# Mutating a nanobody against a HigA antitoxin

The target is a HigA family addiction module antitoxin from Lactiplantibacillus pentosus.

Target sequence: MGKEIEYKDIIAFHPGGYIEELIAYLNITQAEFAQHVRLPTETISQIISGEASITLPMATKLADYTGISSQTWLNLQAKYDEKISEIENTSD

Starting nanobody, numbered sequentially along the chain: QLQLVESGGGLVQAGGSMRLSCAASGTDAIFATGWHRQAPGKQRELVAKIVASDIEYDDSVKGRFTISRDNTKNTVYLQMNSLKVEDTAVYYCAAADLLLGREEYWGQGTQVTVSS

Co-folded model of the target and the binder:
Amino acid sequence: MGKEIEYKDIIAFHPGGYIEELIAYLNITQAEFAQHVRLPTETISQIISGEASITLPMATKLADYTGISSQTWLNLQAKYDEKISEIENTSD
Amino acid sequence: QLQLVESGGGLVQAGGSMRLSCAASGTDAIFATGWHRQAPGKQRELVAKIVASDIEYDDSVKGRFTISRDNTKNTVYLQMNSLKVEDTAVYYCAAADLLLGREEYWGQGTQVTVSS
């Protein structure tokens, strides 16, 4: 299960959750995934926990290994950011 | 909607070659894709697959078949060389999409017939 934040009826699902699910499907470790993607293990861990955003360089490396386009990864991050902003506007 | 469209099948003489194509539309989050085949009276069996960047072949086709992927065209290919009569089957393209619950989606299949 990926990192999600819920406030009232608004759910923000961080794209790190999809990465965690893919790693489980591949039956490998986070460190092995990071090696294949060519990113530091700490960076992958931070994305999975929802502590880091997927940037364009990260999305490009994810795309090279996973076959899922960099634009898709960036769109997922943007959807999360939009929901977080919606939650912040509602919590006033 | 995820749609898979196979092309390239047909009739070929033993020893010949053929290339199958499978174009995907309605998604850009395919992380796993491949080819299966089903001969008359047999169960559907894996031929070749790509999962992320890892490639696997059934032992019966190793050295003769090559799977490849063109992400810019969202298309997977199966190059079949040194074809044998026992390669005769309906070939199905399959794909799994990360955002659609990782269910496998299948094309309608394309017939490959290898004559002696």

All structures and binding effects described here are computed, and none is measured.

## F31→Q

In the nanobody's CDR1, F31 rests against the target's L22, Y25 and I68. What happens when glutamine takes its place?

Prediction: The design comes out far behind, so F31 stays. No reliable bound arrangement emerges, but a polar amide probably suits this greasy patch poorly.

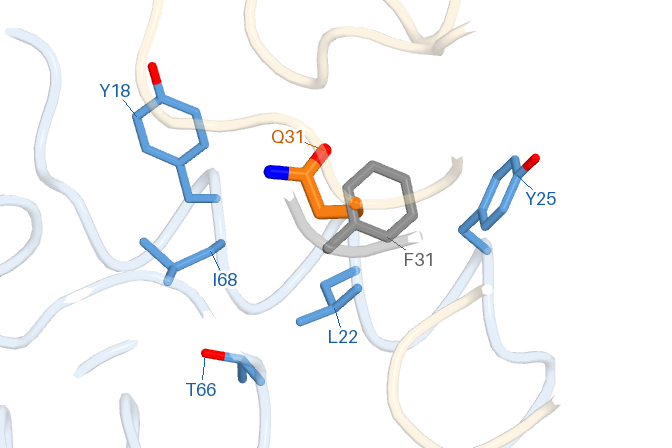
F31→Q near target L22, Y25 and I68, with the old side chain gray, the new one orange and target residues blue. Each close-up shows one of several predicted models, with close polar atoms joined by dashes; the discussion ignores those that don't recur across predictions.

## S53→L

S53 in CDR2 touches target Y65 and makes two hydrogen bonds to its backbone, one from its own backbone. How does leucine compare?

Prediction: Binding is expected to weaken, and serine is kept. Leucine still touches Y65 but makes neither hydrogen bond, which may explain the loss.

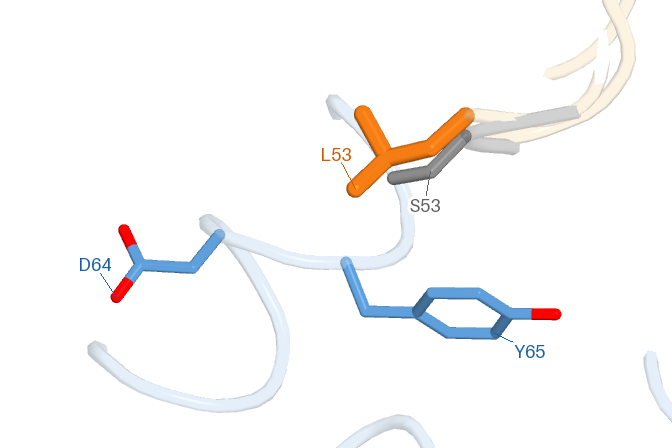
S53→L beside target D64 and Y65.

## V51→A

V51, also in CDR2, leans on target Y25. What does trimming it to alanine do?

Prediction: This design comes out ahead and becomes the working design. A51 only grazes target Y25 and L26, but the nanobody's A32 and K49 now both meet Y25, with K49 adding a hydrogen bond. The smaller side chain seems to let its neighbors reach the tyrosine.

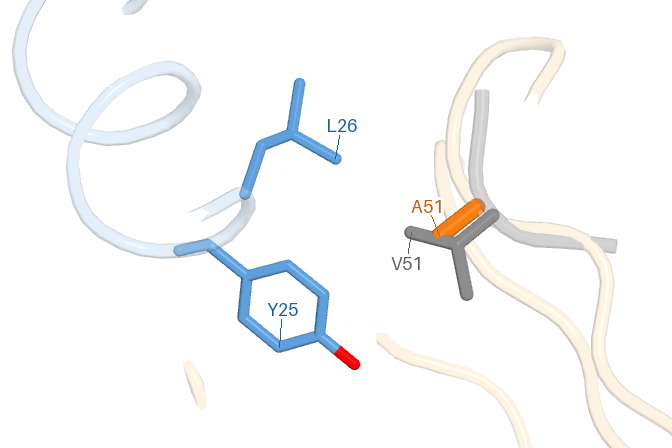
V51→A with target Y25 and L26.

## L98→A

L98 in CDR3 sits among target Y18, I68 and W73. How does alanine fare here?

Prediction: The mutation is predicted to be very damaging and is dropped. A98 scarcely reaches target Y18, E21 and I68. Nanobody R102 gains contact with target A24, and nanobody E104 hydrogen-bonds to target Y25, but these apparently cannot replace the lost hydrophobic packing.

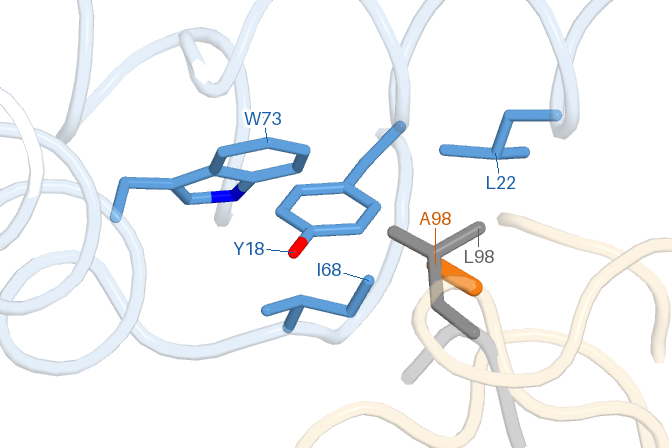
L98→A among target Y18, L22, I68 and W73.

## R102→L

CDR3's R102 forms a salt bridge with target E21 in the starting model, but in the working design it only brushes target A24 and Y25. What if it becomes leucine?

Prediction: Leucine is predicted to strengthen binding and joins the working design. It lies against target E21, L22 and Y25, while nanobody F31 extends its contacts to target L26 and T66. This broader packing plausibly outweighs two losses: the backbone-to-backbone bond from nanobody S53 to target Y65, and the contact of nanobody N71 with target G67.

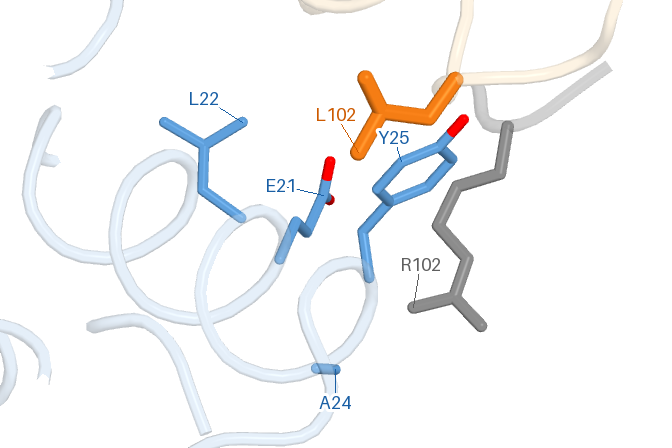
R102→L alongside target E21, L22, A24 and Y25.

## L98→N

Nanobody L98 now touches target Y18, L22, I68 and W73. What is the effect of asparagine, similar in size but polar?

Prediction: The design falls behind, so leucine remains. N98 keeps three of those partners and hydrogen-bonds to target E21, and nanobody A29 gains contact with target I68. However, N98 misses W73, and burying an amide among hydrophobic residues is probably costly.

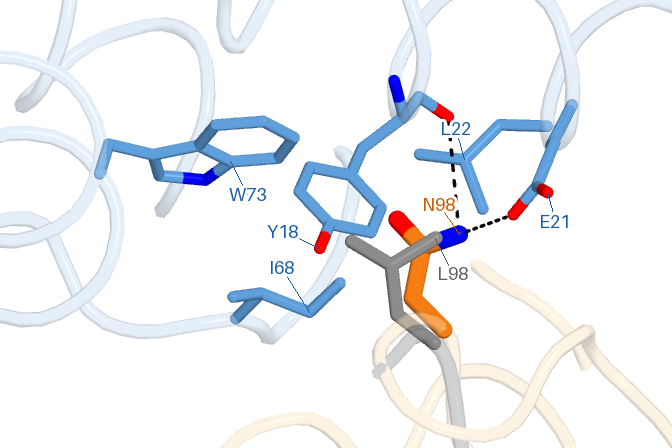
L98→N with target Y18, E21, L22, I68 and W73.

## A52→L

A52 in CDR2 sits against target Y65. How does a larger hydrophobic residue do?

Prediction: Modelled binding weakens sharply, and alanine is retained. L52 reaches target L26, Y65 and T66, but nanobody F31 loses target L26, T66 and I68. The leucine appears to compete with F31 for the same surface.

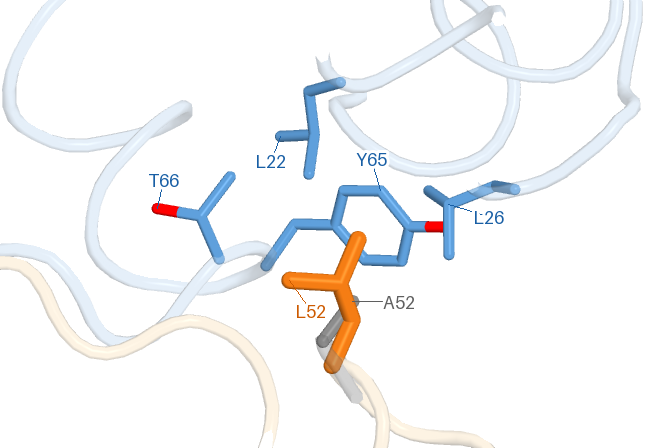
A52→L near target L26, Y65 and T66.

## L99→F

L99 in CDR3 covers target Y18 and L76. Does phenylalanine change the picture?

Prediction: The mutation is predicted to be tolerated, with no clear gain, so L99 stays. F99 holds both partners and adds target T72. Nanobody S53 recovers its backbone bond to target Y65, while nanobody L98 loses target W73, so the changes may simply cancel.

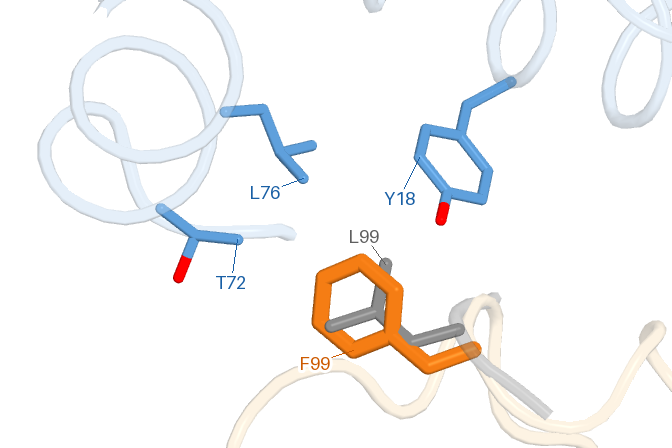
L99→F against target Y18, T72 and L76.

## L102→E

Nanobody L102 lies across target E21, L22 and Y25. What does a negative charge do there?

Prediction: Glutamate is predicted to weaken binding and is set aside. It only skims E21, whose like charge may repel it. Within the nanobody, S53 regains its backbone bond to the target, but F31 loses target L26 and T66, and L98 loses target W73.

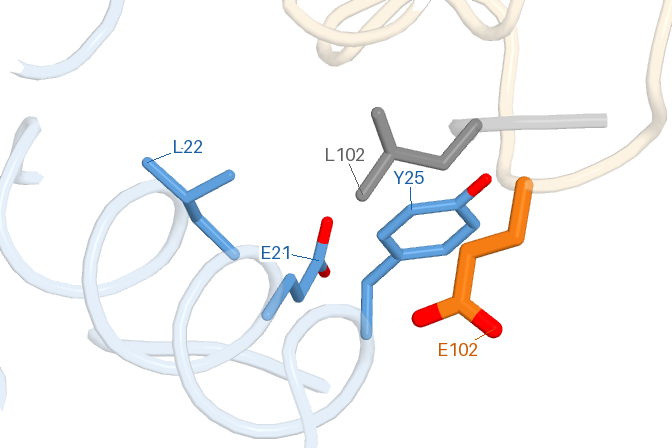
L102→E beside target E21, L22 and Y25.

## S53→G

In the working design, nanobody S53 rests on target Y65 without its original hydrogen bonds. What follows from removing the side chain?

Prediction: The two designs come out about level, and serine remains. Glycine has little contact with Y65, suggesting that serine's packing alone contributes little in this setting.

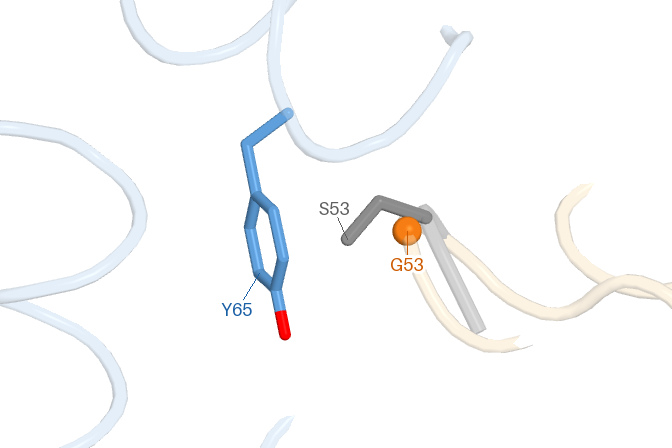
S53→G next to target Y65.

## L98→H

Two of nanobody L98's target partners are aromatic, Y18 and W73, and two are aliphatic, L22 and I68. How does histidine fare among them?

Prediction: It lands far behind, leaving leucine in place. The modelled complex is too uncertain for its contacts to be read, though a rigid, polar ring may be a poor match for this hydrophobic pocket.

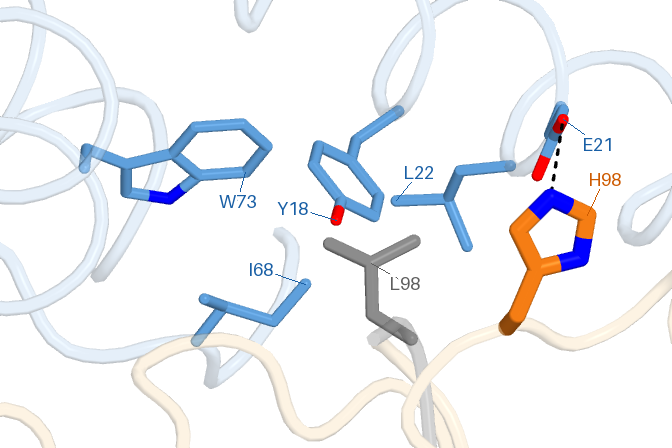
L98→H among target Y18, L22, I68 and W73.

## L102→I

Nanobody L102 contacts target E21, L22 and Y25. Does switching to its isomer, isoleucine, matter?

Prediction: The swap is predicted to be damaging and is not kept. I102 holds E21 and Y25 but misses L22. Nanobody F31 also loses target L26 and T66, although the backbone bond from nanobody S53 returns. Shape seems to count here, since isoleucine is similarly hydrophobic but branches closer to the backbone.

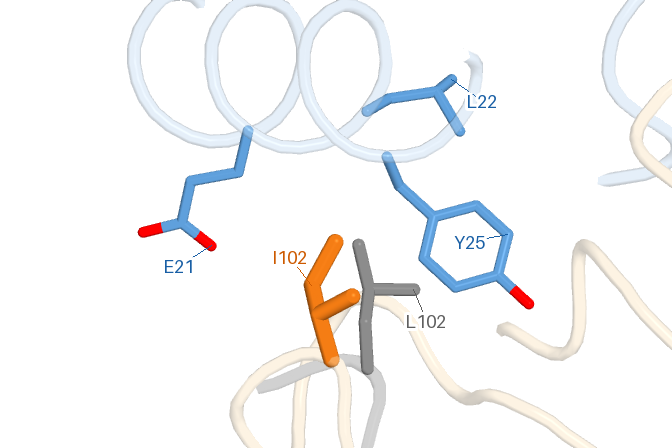
L102→I with target E21, L22 and Y25.

## F31→Y

Nanobody F31 now spans target L22, Y25, L26, T66 and I68. What does adding a hydroxyl to its ring do?

Prediction: Computed binding is much weaker, so phenylalanine stays. Y31 lacks the L26 and T66 contacts, and nanobody L102 loses target E21 and L22. The hydroxyl probably finds no comfortable place, shifting the ring and its neighbors.

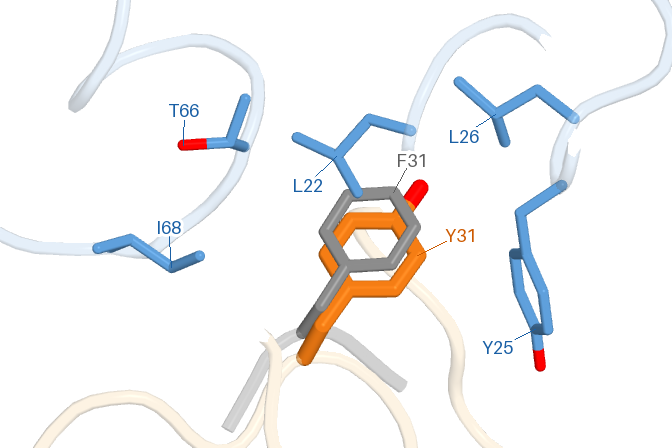
F31→Y against target L22, Y25, L26, T66 and I68.

## A29→L

A29 in CDR1 makes only glancing contact with target I68. What happens with leucine's longer reach?

Prediction: The design trails by a wide margin and is discarded. L29 meets target T72 and nanobody S53 regains its backbone bond, but CDR3's L98 and L99 lose target W73 and L76, respectively. The added bulk may push CDR3 out of position.

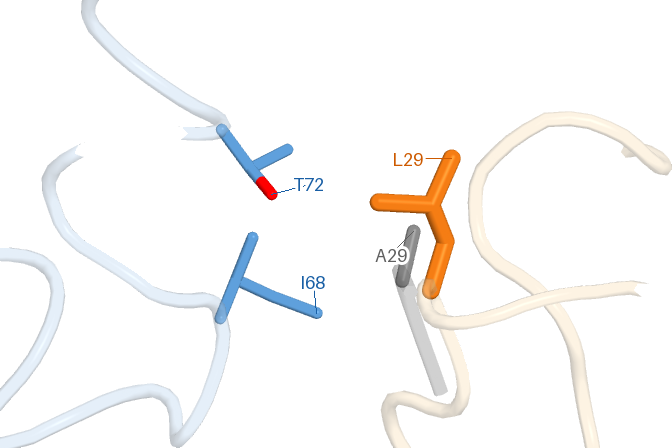
A29→L near target I68 and T72.

## L98→W

Target Y18, L22, I68 and W73 surround nanobody L98. How does the pocket respond to tryptophan?

Prediction: Tryptophan is predicted to weaken binding greatly, and the working design is unchanged. W98 keeps Y18 and I68 but trades L22 and W73 for target T72 and L76. The ring is probably too large to sit where leucine does.

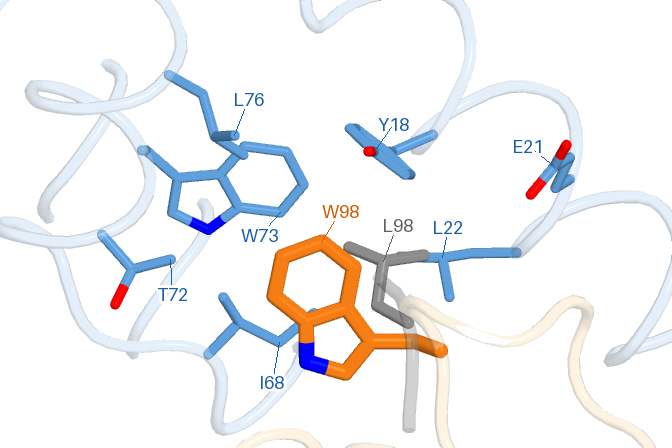
L98→W with target Y18, L22, I68, T72, W73 and L76.

## L98→M

Nanobody L98 presents a branched side chain to target Y18, L22, I68 and W73. What about unbranched methionine?

Prediction: The mutation is predicted to be advantageous and enters the working design. M98 touches the same four residues, and nanobody S53 recovers its backbone bond to target Y65. A flexible hydrophobic chain may fill the pocket while letting CDR2 settle. That bond also returns in designs that fall behind, however, so the contacts do not fully explain the gain.

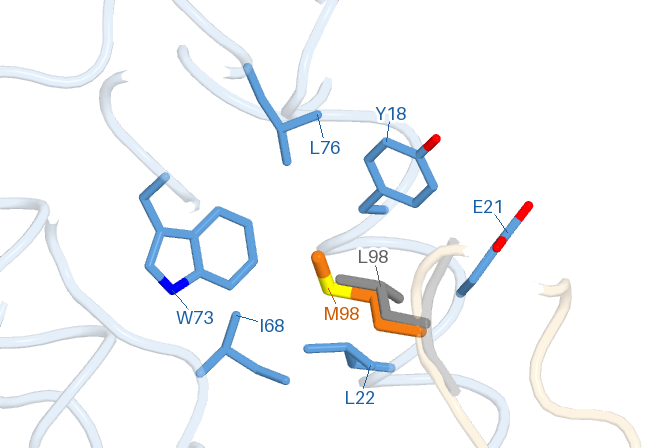
L98→M among target Y18, L22, I68 and W73.

## L99→D

Next along the nanobody, L99 lies on target Y18 and L76. How does aspartate compare?

Prediction: Aspartate comes out behind, and leucine is retained. D99 loses L76 and only grazes Y18, probably because a short, charged side chain covers this nonpolar surface poorly.

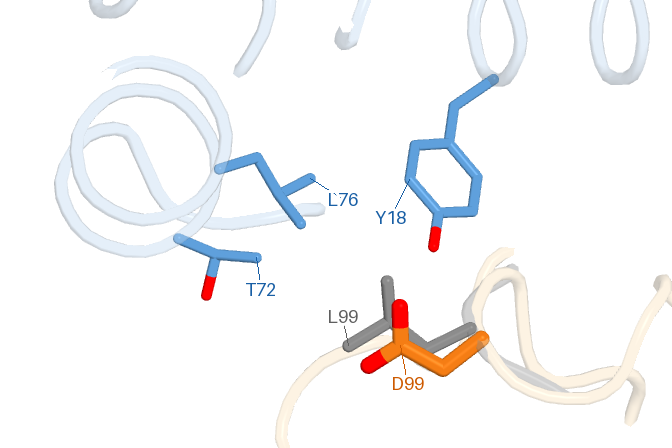
L99→D beside target Y18, T72 and L76.

## A29→M

Nanobody A29 still just brushes target I68. What does a flexible methionine do in its place?

Prediction: A large loss of binding is predicted, so alanine stays. M29 reaches target T72, but nanobody F31 loses target I68 and nanobody L99 loses target L76. As with leucine here, extra bulk seems to disturb more valuable packing.

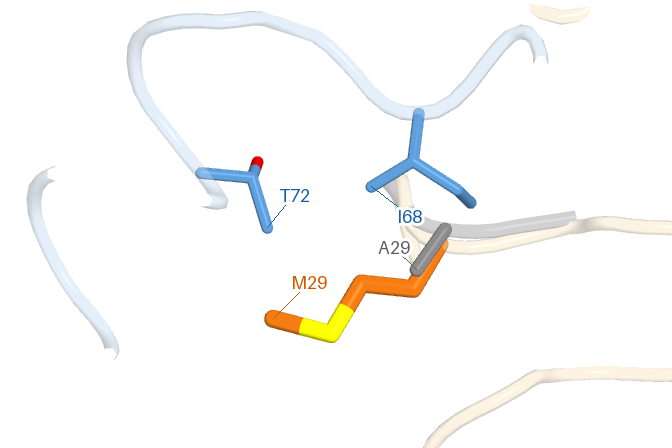
A29→M near target I68 and T72.

## A52→W

Nanobody A52 now touches both L26 and Y65 on the target. What comes of placing tryptophan there?

Prediction: The design finishes far behind and is not adopted. W52 has the same two partners, while nanobody K49 loses its packing against target Y25 and nanobody S53 loses both hydrogen bonds to Y65. The large ring likely wedges CDR2 away from the target.

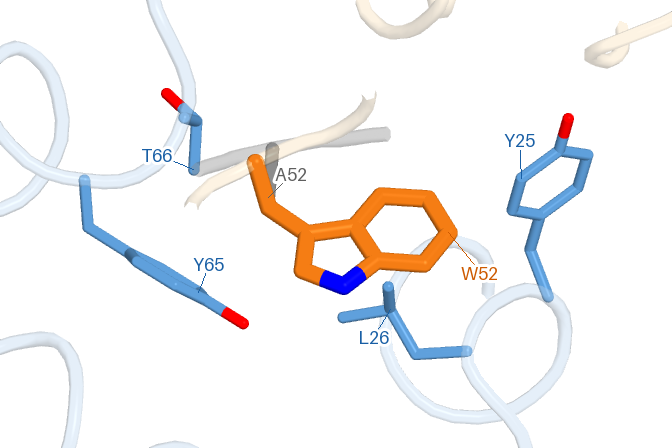
A52→W with target Y25, L26, Y65 and T66.

## V51→A, R102→L and L98→M together

The best design overall carries these three mutations and comes out far ahead of the starting nanobody in the prediction, with a confidently modelled interface.

Final sequence: QLQLVESGGGLVQAGGSMRLSCAASGTDAIFATGWHRQAPGKQRELVAKIAASDIEYDDSVKGRFTISRDNTKNTVYLQMNSLKVEDTAVYYCAAADMLLGLEEYWGQGTQVTVSS

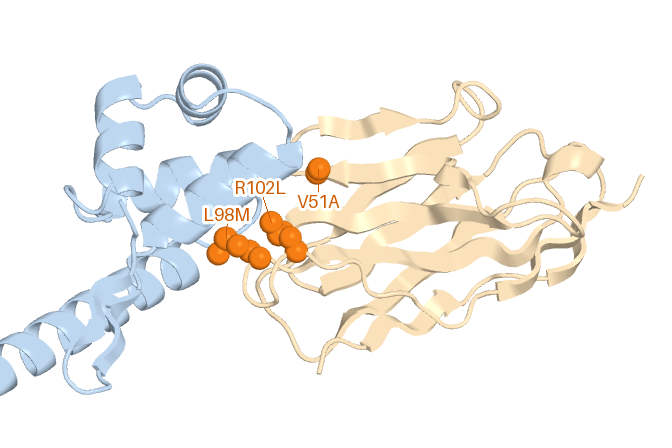
The final complex, with the target pale blue, the nanobody pale orange and the side chains from V51→A, R102→L and L98→M as orange spheres.

## What this target wants from a binder

The predictions favor closely fitted hydrophobic side chains on this largely helical site. Nanobody F31 spans target L22, Y25, L26, T66 and I68, and M98 fills the pocket between target Y18, L22, I68 and W73, with leucine second best there. Elsewhere in CDR3, leucine is preferred at 102, against target E21, L22 and Y25, while either leucine or phenylalanine at 99 covers target Y18 and L76.

Around that core, the models favor small residues, with alanine at nanobody positions 29, 51 and 52. This appears to leave room for nanobody A32 and K49 to meet target Y25, and for nanobody S53 to hydrogen-bond to the backbone of target Y65. Glycine is tolerated at 53 in a design already lacking those bonds.

On the nanobody, the predictions argue against bulk at 29, 52 and 53, and against polar or charged replacements at 31, 98, 99 and 102. Position 98 suits neither a very small nor a very large residue, and even close relatives, tyrosine at 31 and isoleucine at 102, fall behind. A new contact is generally not worth having if it costs F31 part of its packing.